Client: Four residues before its C-terminus, the target has a phenylalanine whose aromatic ring lies at the center of the site we want to cover. The protein is TsaE, the tRNA threonylcarbamoyladenosine biosynthesis protein, from Bartonella. The binder is a 68-residue minibinder that lays two helices on the site. Here are the sequences.

Target: MNFDFFLENEEATKIFAKNLALSLKPGDLVTLQGDLGTGKSTIARTIIQTLANNDTMEVPSPTFTLVQSYQLPQFEIIHADLYRLSMVEEIDELGLHEEREKNILLVEWPERSADLLESATFALALHYKAQGRHVTLRSAQHSIERLQQSFAIPT

Starting binder: HRPPTAAERKLRRMAIALGIAMRFYEQLERSGEVSEESLERFRRRIEQMYEAYLAQLARVEEEERRRQ

Predicted starting complex, target first:
Amino acid sequence: MNFDFFLENEEATKIFAKNLALSLKPGDLVTLQGDLGTGKSTIARTIIQTLANNDTMEVPSPTFTLVQSYQLPQFEIIHADLYRLSMVEEIDELGLHEEREKNILLVEWPERSADLLESATFALALHYKAQGRHVTLRSAQHSIERLQQSFAIPT
Amino acid sequence: HRPPTAAERKLRRMAIALGIAMRFYEQLERSGEVSEESLERFRRRIEQMYEAYLAQLARVEEEERRRQ
Repeated sequence: MNFDFFLENEEATKIFAKNLALSLKPGDLVTLQGDLGTGKSTIARTIIQTLANNDTMEVPSPTFTLVQSYQLPQFEIIHADLYRLSMVEEIDELGLHEEREKNILLVEWPERSADLLESATFALALHYKAQGRHVTLRSAQHSIERLQQSFAIPT
Repeated sequence: HRPPTAAERKLRRMAIALGIAMRFYEQLERSGEVSEESLERFRRRIEQMYEAYLAQLARVEEEERRRQ
């Protein structure tokens, strides 16, 4: 299923990302599409900080390192950025599908891997719109109930 | 003119979260792909969010009156 959201500013983007983070479990893949500066890294960083229960945790961009891991008590969060890769073989060598079975994967710039796009639990596409961002969220059907639970947590 | 208070910042975050939840609910309802029972559970949670928002709004309004 596909959903649309307008995120007026960075605070709205972070709240959206926190809601999504609370729905995630090991085995999930989140893909993040969008041009530079649309908020992909803000969403990825917020997800990692939320799951680690540490809002000040440093989350450096994996654009140059390609893959960064964040160890949590029972699983890892794997954060990958495929922007600098051009060939499917390079992407396959990262072993992301193997890491997914017991971990949470966040993949920026997934466009070069049809396998990652098709298998995503949640696929986000971000676009500039007026003073904010338009986000399209594609959710795997089996994951929609988890989104419902996480998107309406009283605070 | 002045920077927002902590109570005002909290109110803004609650309004944003409520708007996101309501937008999600609207789309689920239009899709027809989730059960009415599921939609009712989600709506009740949104109602709880709205009640919390109104309580926080009252705090902000009381703080504003005390500054006047």

What holds them together?

Consultant: The ring is the target's F151. The binder's I20 and F24, on helix 1, and F42, on helix 2, all rest against it. F24 also reaches the target's F3, F5 and L147, so the middle of the site is greasy. Polar contacts surround it: binder R12 pairs with the target's E11, while R23 and Q27 hydrogen-bond to the backbone of D4. Everything here is computed, not measured: the complexes are models, and each edit's effect on binding is a prediction drawn from them.

Client: Start with F42I, then. F42 is on helix 2 and touches the target's Q148, F151 and A152. What does isoleucine do there?

Consultant: The predicted effect is negative, and the parent sequence stays as it is. The model gives no reliable placement for I42. Isoleucine is still hydrophobic but has no aromatic ring, and that loss beside F151 probably matters.

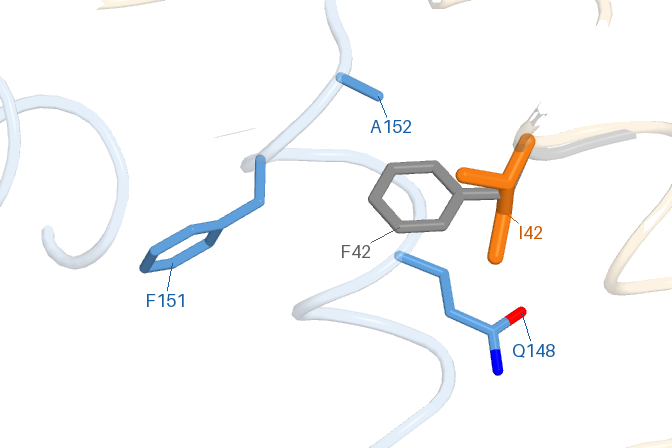
F42I on helix 2, with the old side chain gray, the new one orange and the target's Q148, F151 and A152 blue. Dashes in these pictures mark polar contacts in a single prediction; some don't hold up in repeat predictions, and the text doesn't count them.

Client: The next edit is S38V, near the start of helix 2. S38 hydrogen-bonds to the target's Q148. Can valine replace it?

Consultant: Predicted affinity decreases sharply, so S38 stays. The position of V38 is uncertain in the model. Valine's side chain is all hydrocarbon and can't hydrogen-bond to Q148, which is the likely reason.

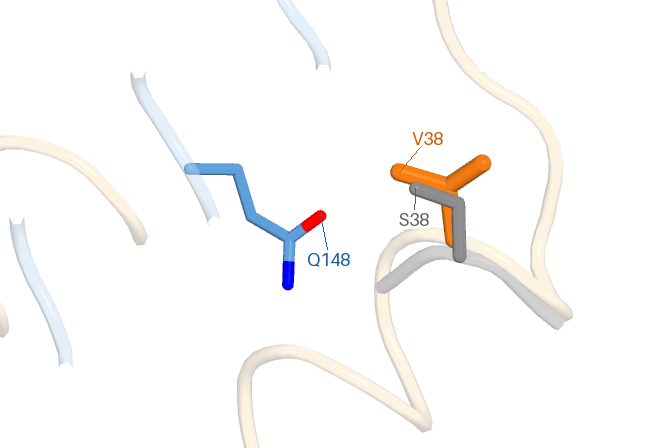
S38V, shown with the target's Q148.

Client: A21Q is on helix 1. A21 makes only marginal contact with the target's F151. Does a longer, polar side chain find more to hold?

Consultant: No, the predicted effect is strongly negative, and the edit is dropped. The model can't place Q21 with confidence. A bulky amide is probably a poor fit where a small alanine sits near an aromatic ring.

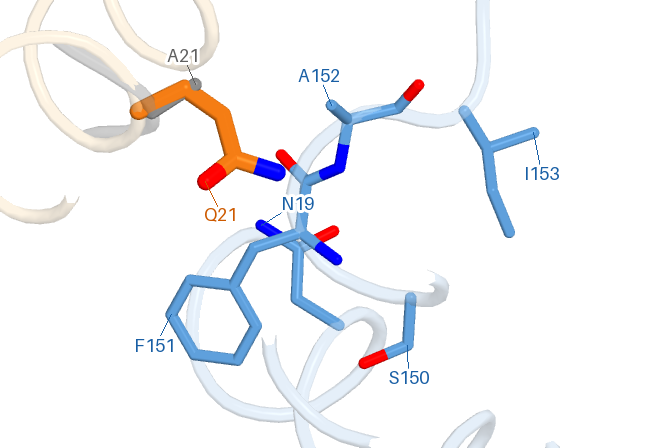
A21Q, with the variant laid onto the earlier design's pose, near the target's N19, S150, F151, A152 and I153.

Client: Now F24I, in the middle of helix 1. F24 touches the target's F3, F5, L147, Q148 and F151. Is isoleucine enough?

Consultant: There is a large drop in predicted affinity, and F24 remains. The model doesn't settle on a position for I24. The new side chain is hydrophobic too, but it's shorter and branched next to the backbone, so it may not reach all those partners.

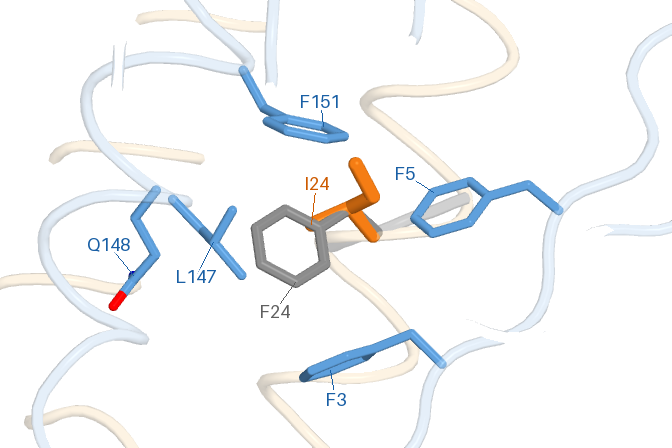
F24I, with the variant laid onto the earlier design's pose, among the target's F3, F5, L147, Q148 and F151.

Client: M49I is on helix 2, where M49 rests on the target's A152. Does the swap change anything?

Consultant: Predicted affinity holds level, so the parent sequence is kept. I49 still rests on A152, and binder I20 picks up a contact with the target's I15. One hydrophobic side chain seems to do the other's job here.

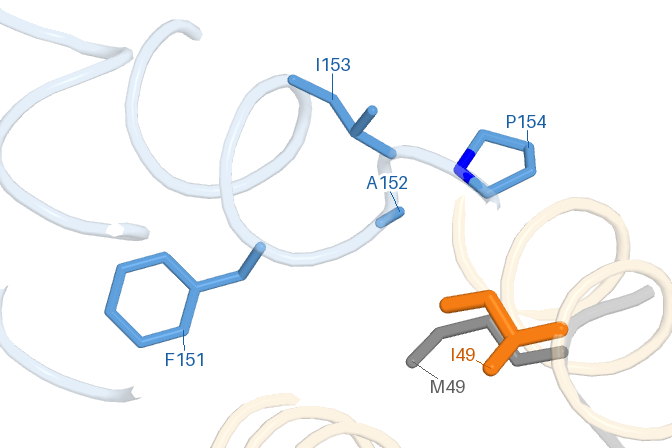
M49I, shown with the target's F151, A152, I153 and P154.

Client: Back to position 24 with F24L. The parent sequence still has F24 against F3, F5, L147, Q148 and F151 of the target. Does leucine do the job?

Consultant: It doesn't: the predicted effect is strongly negative, and F24 stays. L24 has no dependable placement either. Like isoleucine, leucine is shorter than phenylalanine and branched, which may leave part of this broad greasy surface uncovered.

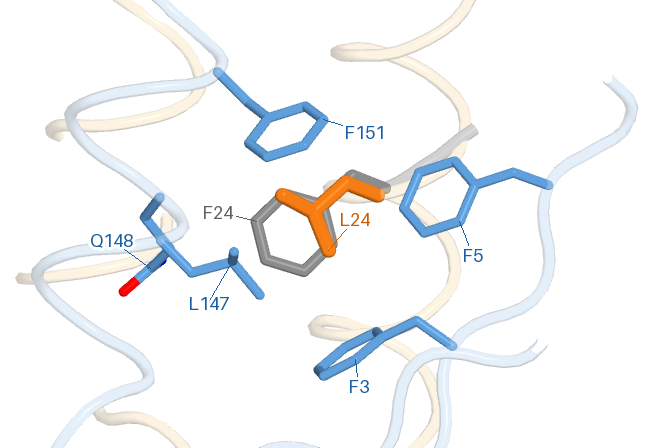
F24L, shown with the target's F3, F5, L147, Q148 and F151.

Client: R45K is on helix 2. The R45 side chain hydrogen-bonds to the target's backbone at Q149 and A152 and lies against both residues. Does lysine manage?

Consultant: Predicted affinity is essentially unchanged, and the parent sequence keeps R45. K45 touches only A152, and the hydrogen bonds are gone from the model. Lysine is also long and positively charged, which may be what counts most.

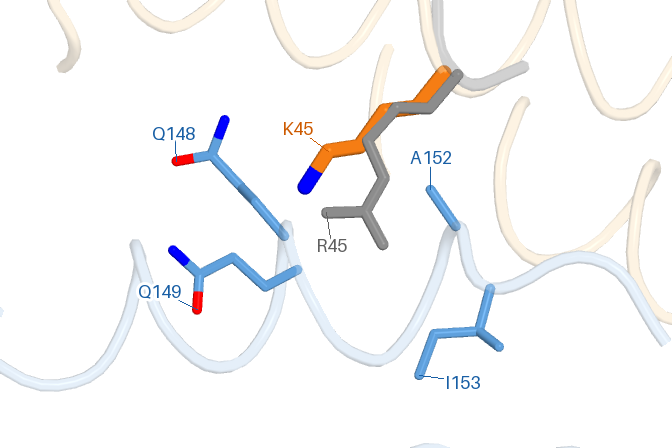
R45K, shown with the target's Q148, Q149, A152 and I153.

Client: And R45F at the same position, replacing the same backbone hydrogen bonds and contacts with an aromatic ring?

Consultant: This time predicted affinity falls steeply, and R45 is retained. The model is unsure where F45 goes. Phenylalanine has neither the charge nor the hydrogen-bonding groups that arginine brings, a likely reason for the loss.

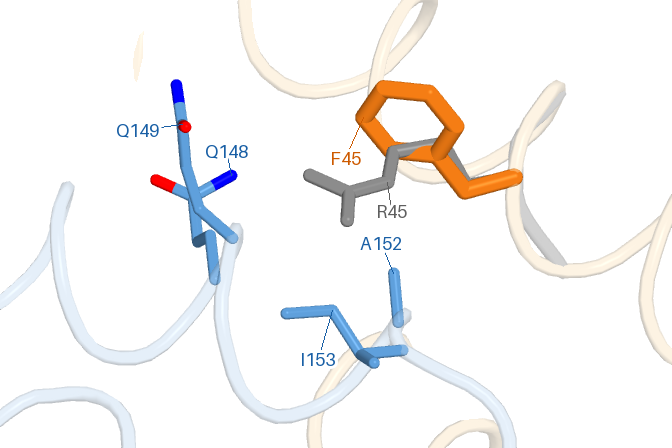
R45F, shown with the target's Q148, Q149, A152 and I153.

Client: R23K is on helix 1. The side chain of R23 hydrogen-bonds to the backbone of the target's D4 and touches F5. What happens with lysine?

Consultant: The predicted effect is positive, so K23 enters the parent sequence. K23 keeps the contact with F5 but loses the hydrogen bond to D4, and binder R45 no longer touches Q149. Those changes don't explain a gain; the positive charge, at least, is preserved.

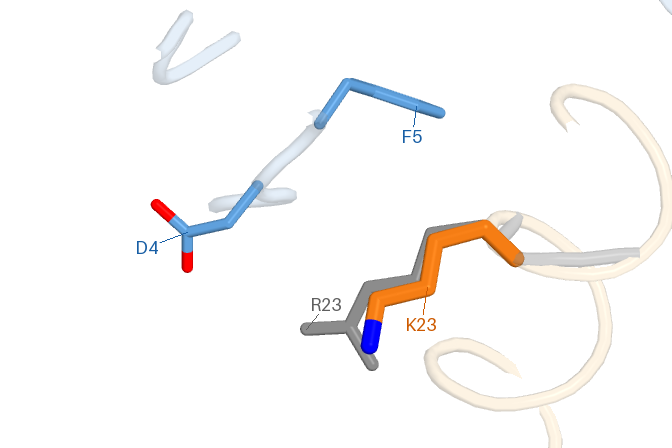
R23K, shown with the target's D4 and F5.

Client: With K23 in place, take Q27H. Q27 sits on helix 1 against the target's F3 and D4, and its side chain hydrogen-bonds to the D4 backbone. Could histidine do that?

Consultant: Predicted affinity drops a long way, and Q27 stays. No trustworthy position emerges for H27. Histidine can hydrogen-bond, but its rigid ring is a different shape from glutamine's flexible amide chain, and it may not suit this spot.

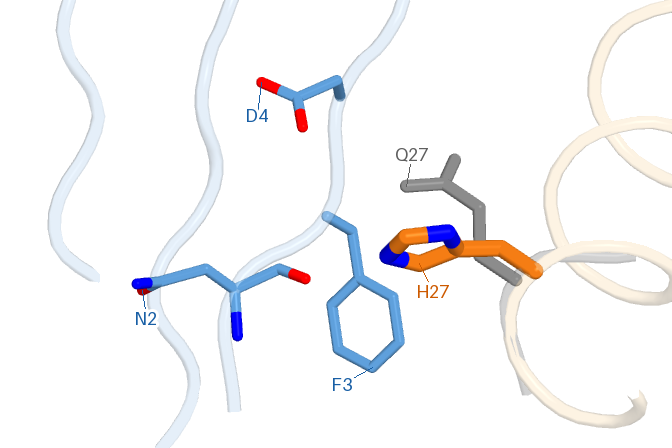
Q27H, with the variant laid onto the earlier design's pose, near the target's N2, F3 and D4.

Client: R45K comes up again, now beside K23. R45 still hydrogen-bonds to the backbone of Q149 and A152 but touches only A152 otherwise. Is the answer different?

Consultant: It's the same: no real change is predicted, and R45 stays in the parent sequence. K45 again rests on A152 without the hydrogen bonds. A long, positive side chain seems to be enough in either background.

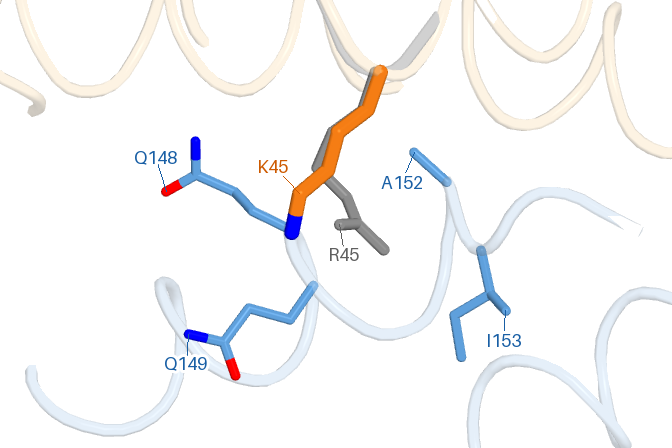
R45K in the K23 background, shown with the target's Q148, Q149, A152 and I153.

Client: A17V is on helix 1, where A17 just grazes the target's I15. Would a larger hydrophobic residue help?

Consultant: The predicted effect is strongly negative, so A17 is kept. V17 does gain a proper contact with I15, but binder R13 loses its own contact with that residue. The added bulk may crowd its neighbors.

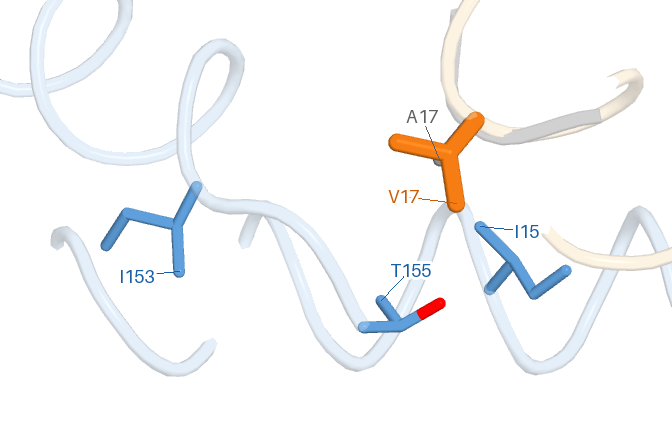
A17V, shown with the target's I15, I153 and T155.

Client: A21P returns to the small residue on helix 1 that barely meets the target's F151. What does proline do?

Consultant: Predicted affinity decreases greatly, and A21 survives again. The model offers no firm placement for P21. Proline tends to break helices, and this one lies along the target, so the damage may extend beyond a single side chain.

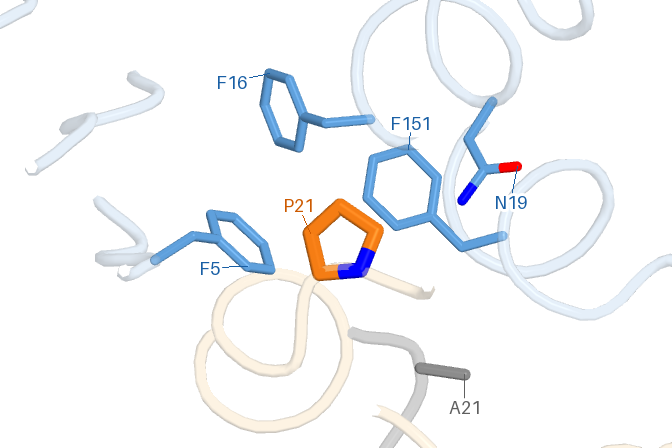
A21P, with the variant laid onto the earlier design's pose, near the target's F5, F16, N19 and F151.

Client: R41M is on helix 2. R41 forms a salt bridge with the target's E145. Can methionine stand in?

Consultant: Predicted affinity decreases, though not as drastically as with A21P, and R41 remains. M41 has no lasting contact with the target. Methionine is uncharged and can't pair with the acidic E145, which probably accounts for the loss.

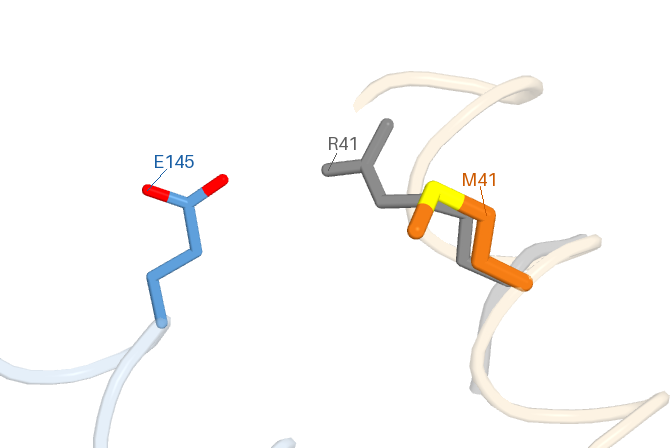
R41M, shown with the target's E145.

Client: F24M puts methionine where F24 covers the target's F3, F5, L147, Q148 and F151. How does it fare?

Consultant: The predicted effect is strongly positive, and M24 joins K23 in the parent sequence. M24 keeps every one of those contacts except Q148. Elsewhere, binder S31 and R45 gain contacts with the target's M1 and Q149, and the backbone of E33 hydrogen-bonds to Q141. Methionine's long, unbranched, flexible chain may fit this greasy surface better. Isoleucine and leucine were tried beside R23, though, so the comparison isn't perfectly clean.

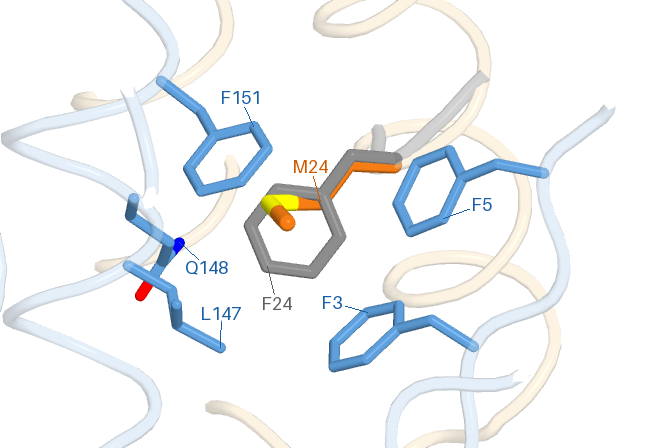
F24M, shown with the target's F3, F5, L147, Q148 and F151.

Client: On helix 2, I46V trims a side chain that only skims the target's A152. Does that matter?

Consultant: Predicted affinity stays about where it was, and I46 is kept. V46 skims A152 just as lightly. The two residues are similar and hydrophobic, and little depends on this contact.

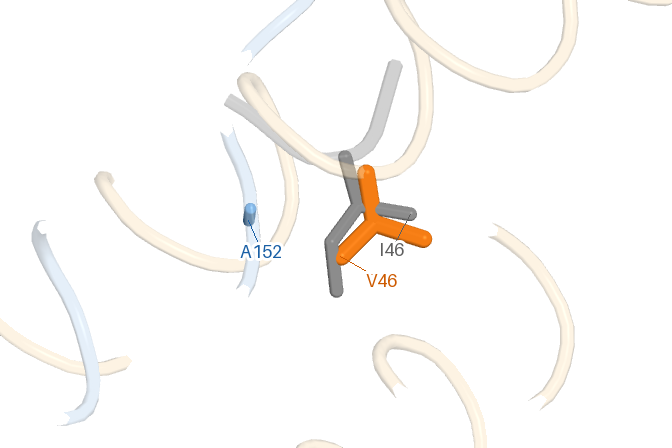
I46V, shown with the target's A152.

Client: L28F is toward the end of helix 1. L28 now touches the target's M1, F3 and Q148. Does a bigger aromatic side chain improve on it?

Consultant: It costs a great deal of predicted affinity, so L28 stays. F28 keeps all three contacts and adds I144, but binder E33 loses both its contact with M1 and its backbone hydrogen bond to Q141. The larger ring probably disturbs that neighboring loop.

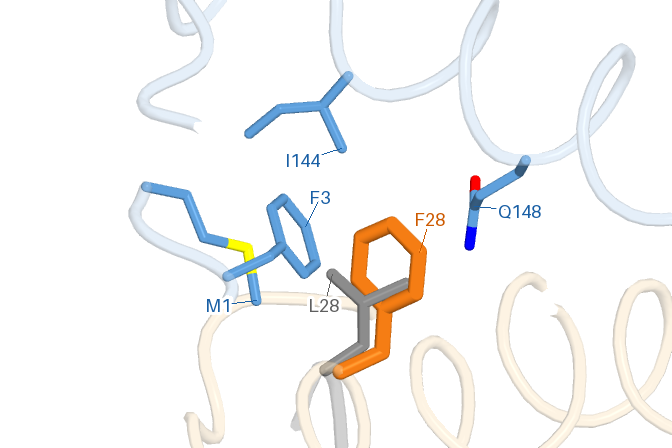
L28F, shown with the target's M1, F3, I144 and Q148.

Client: R45D reverses the charge at position 45, where R45 hydrogen-bonds to the backbone of Q149 and A152 and touches both. What then?

Consultant: The predicted effect is strongly negative, and R45 holds its place. D45 isn't placed with any certainty. Aspartate is short and negative, the opposite of the long, positive side chains that do well here.

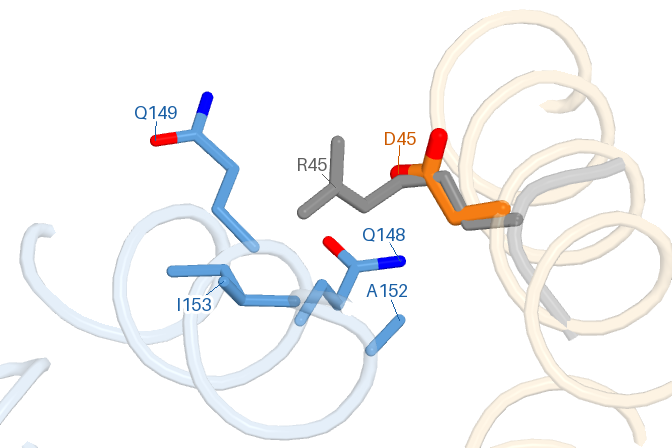
R45D, shown with the target's Q148, Q149, A152 and I153.

Client: S31T adds one methyl group at the end of helix 1, where S31 touches the target's M1. Is it harmless?

Consultant: Not by this prediction: affinity decreases, and S31 stays. T31 still touches M1, so the contacts don't explain the loss.

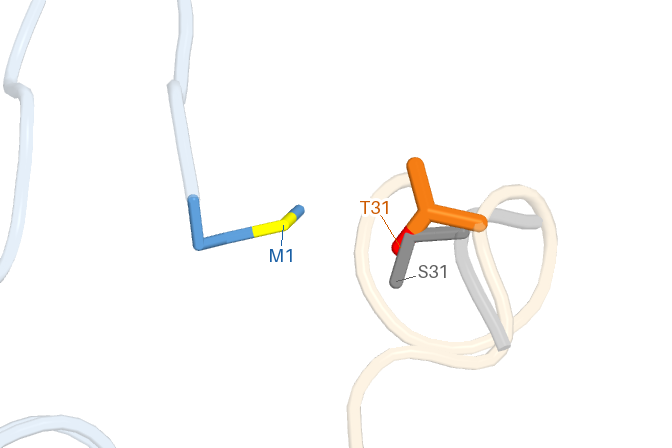
S31T, shown with the target's M1.

Client: So which sequence comes out on top?

Consultant: The parent sequence carrying R23K and F24M, with a large predicted gain over the starting binder.

Best design: HRPPTAAERKLRRMAIALGIAMKMYEQLERSGEVSEESLERFRRRIEQMYEAYLAQLARVEEEERRRQ

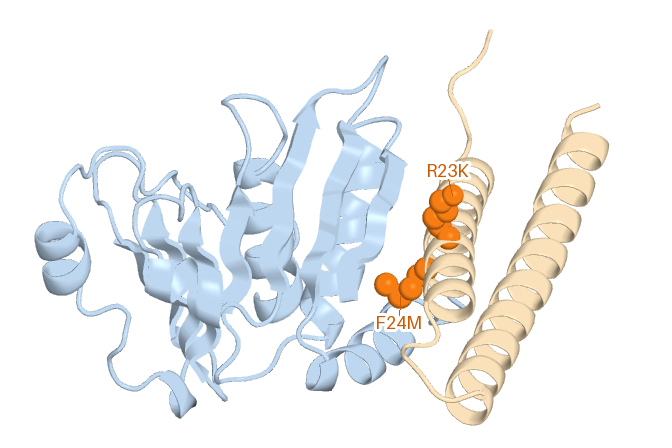
The whole complex, with the target pale blue, the binder pale orange and the side chains that differ from the start as orange spheres.

Client: What does this target want from a binder?

Consultant: The predictions favor a hydrophobic center with charged and polar contacts around it. At position 24, facing F3, F5, L147 and F151, they favor long, flexible methionine over phenylalanine and disfavor isoleucine and leucine, with the caveat about backgrounds. Position 42 favors an aromatic ring over isoleucine, and position 28 favors leucine over phenylalanine.

Around that center, position 45 wants a long, positive side chain: lysine matches arginine, while phenylalanine and aspartate do badly. Position 23 favors lysine over arginine, for reasons the contacts leave open. R41 should stay positive to face E145, S38 should keep its hydrogen bond to Q148, and Q27 is better than histidine beside D4.

Avoid bulk at A17, and both glutamine and proline at A21. Serine is preferred to threonine at position 31. Positions 46 and 49 tolerate the hydrophobic swaps tried. R12, I16 and I20 also contact the target in the best design, but no edit tests them, so their importance remains an inference from the model.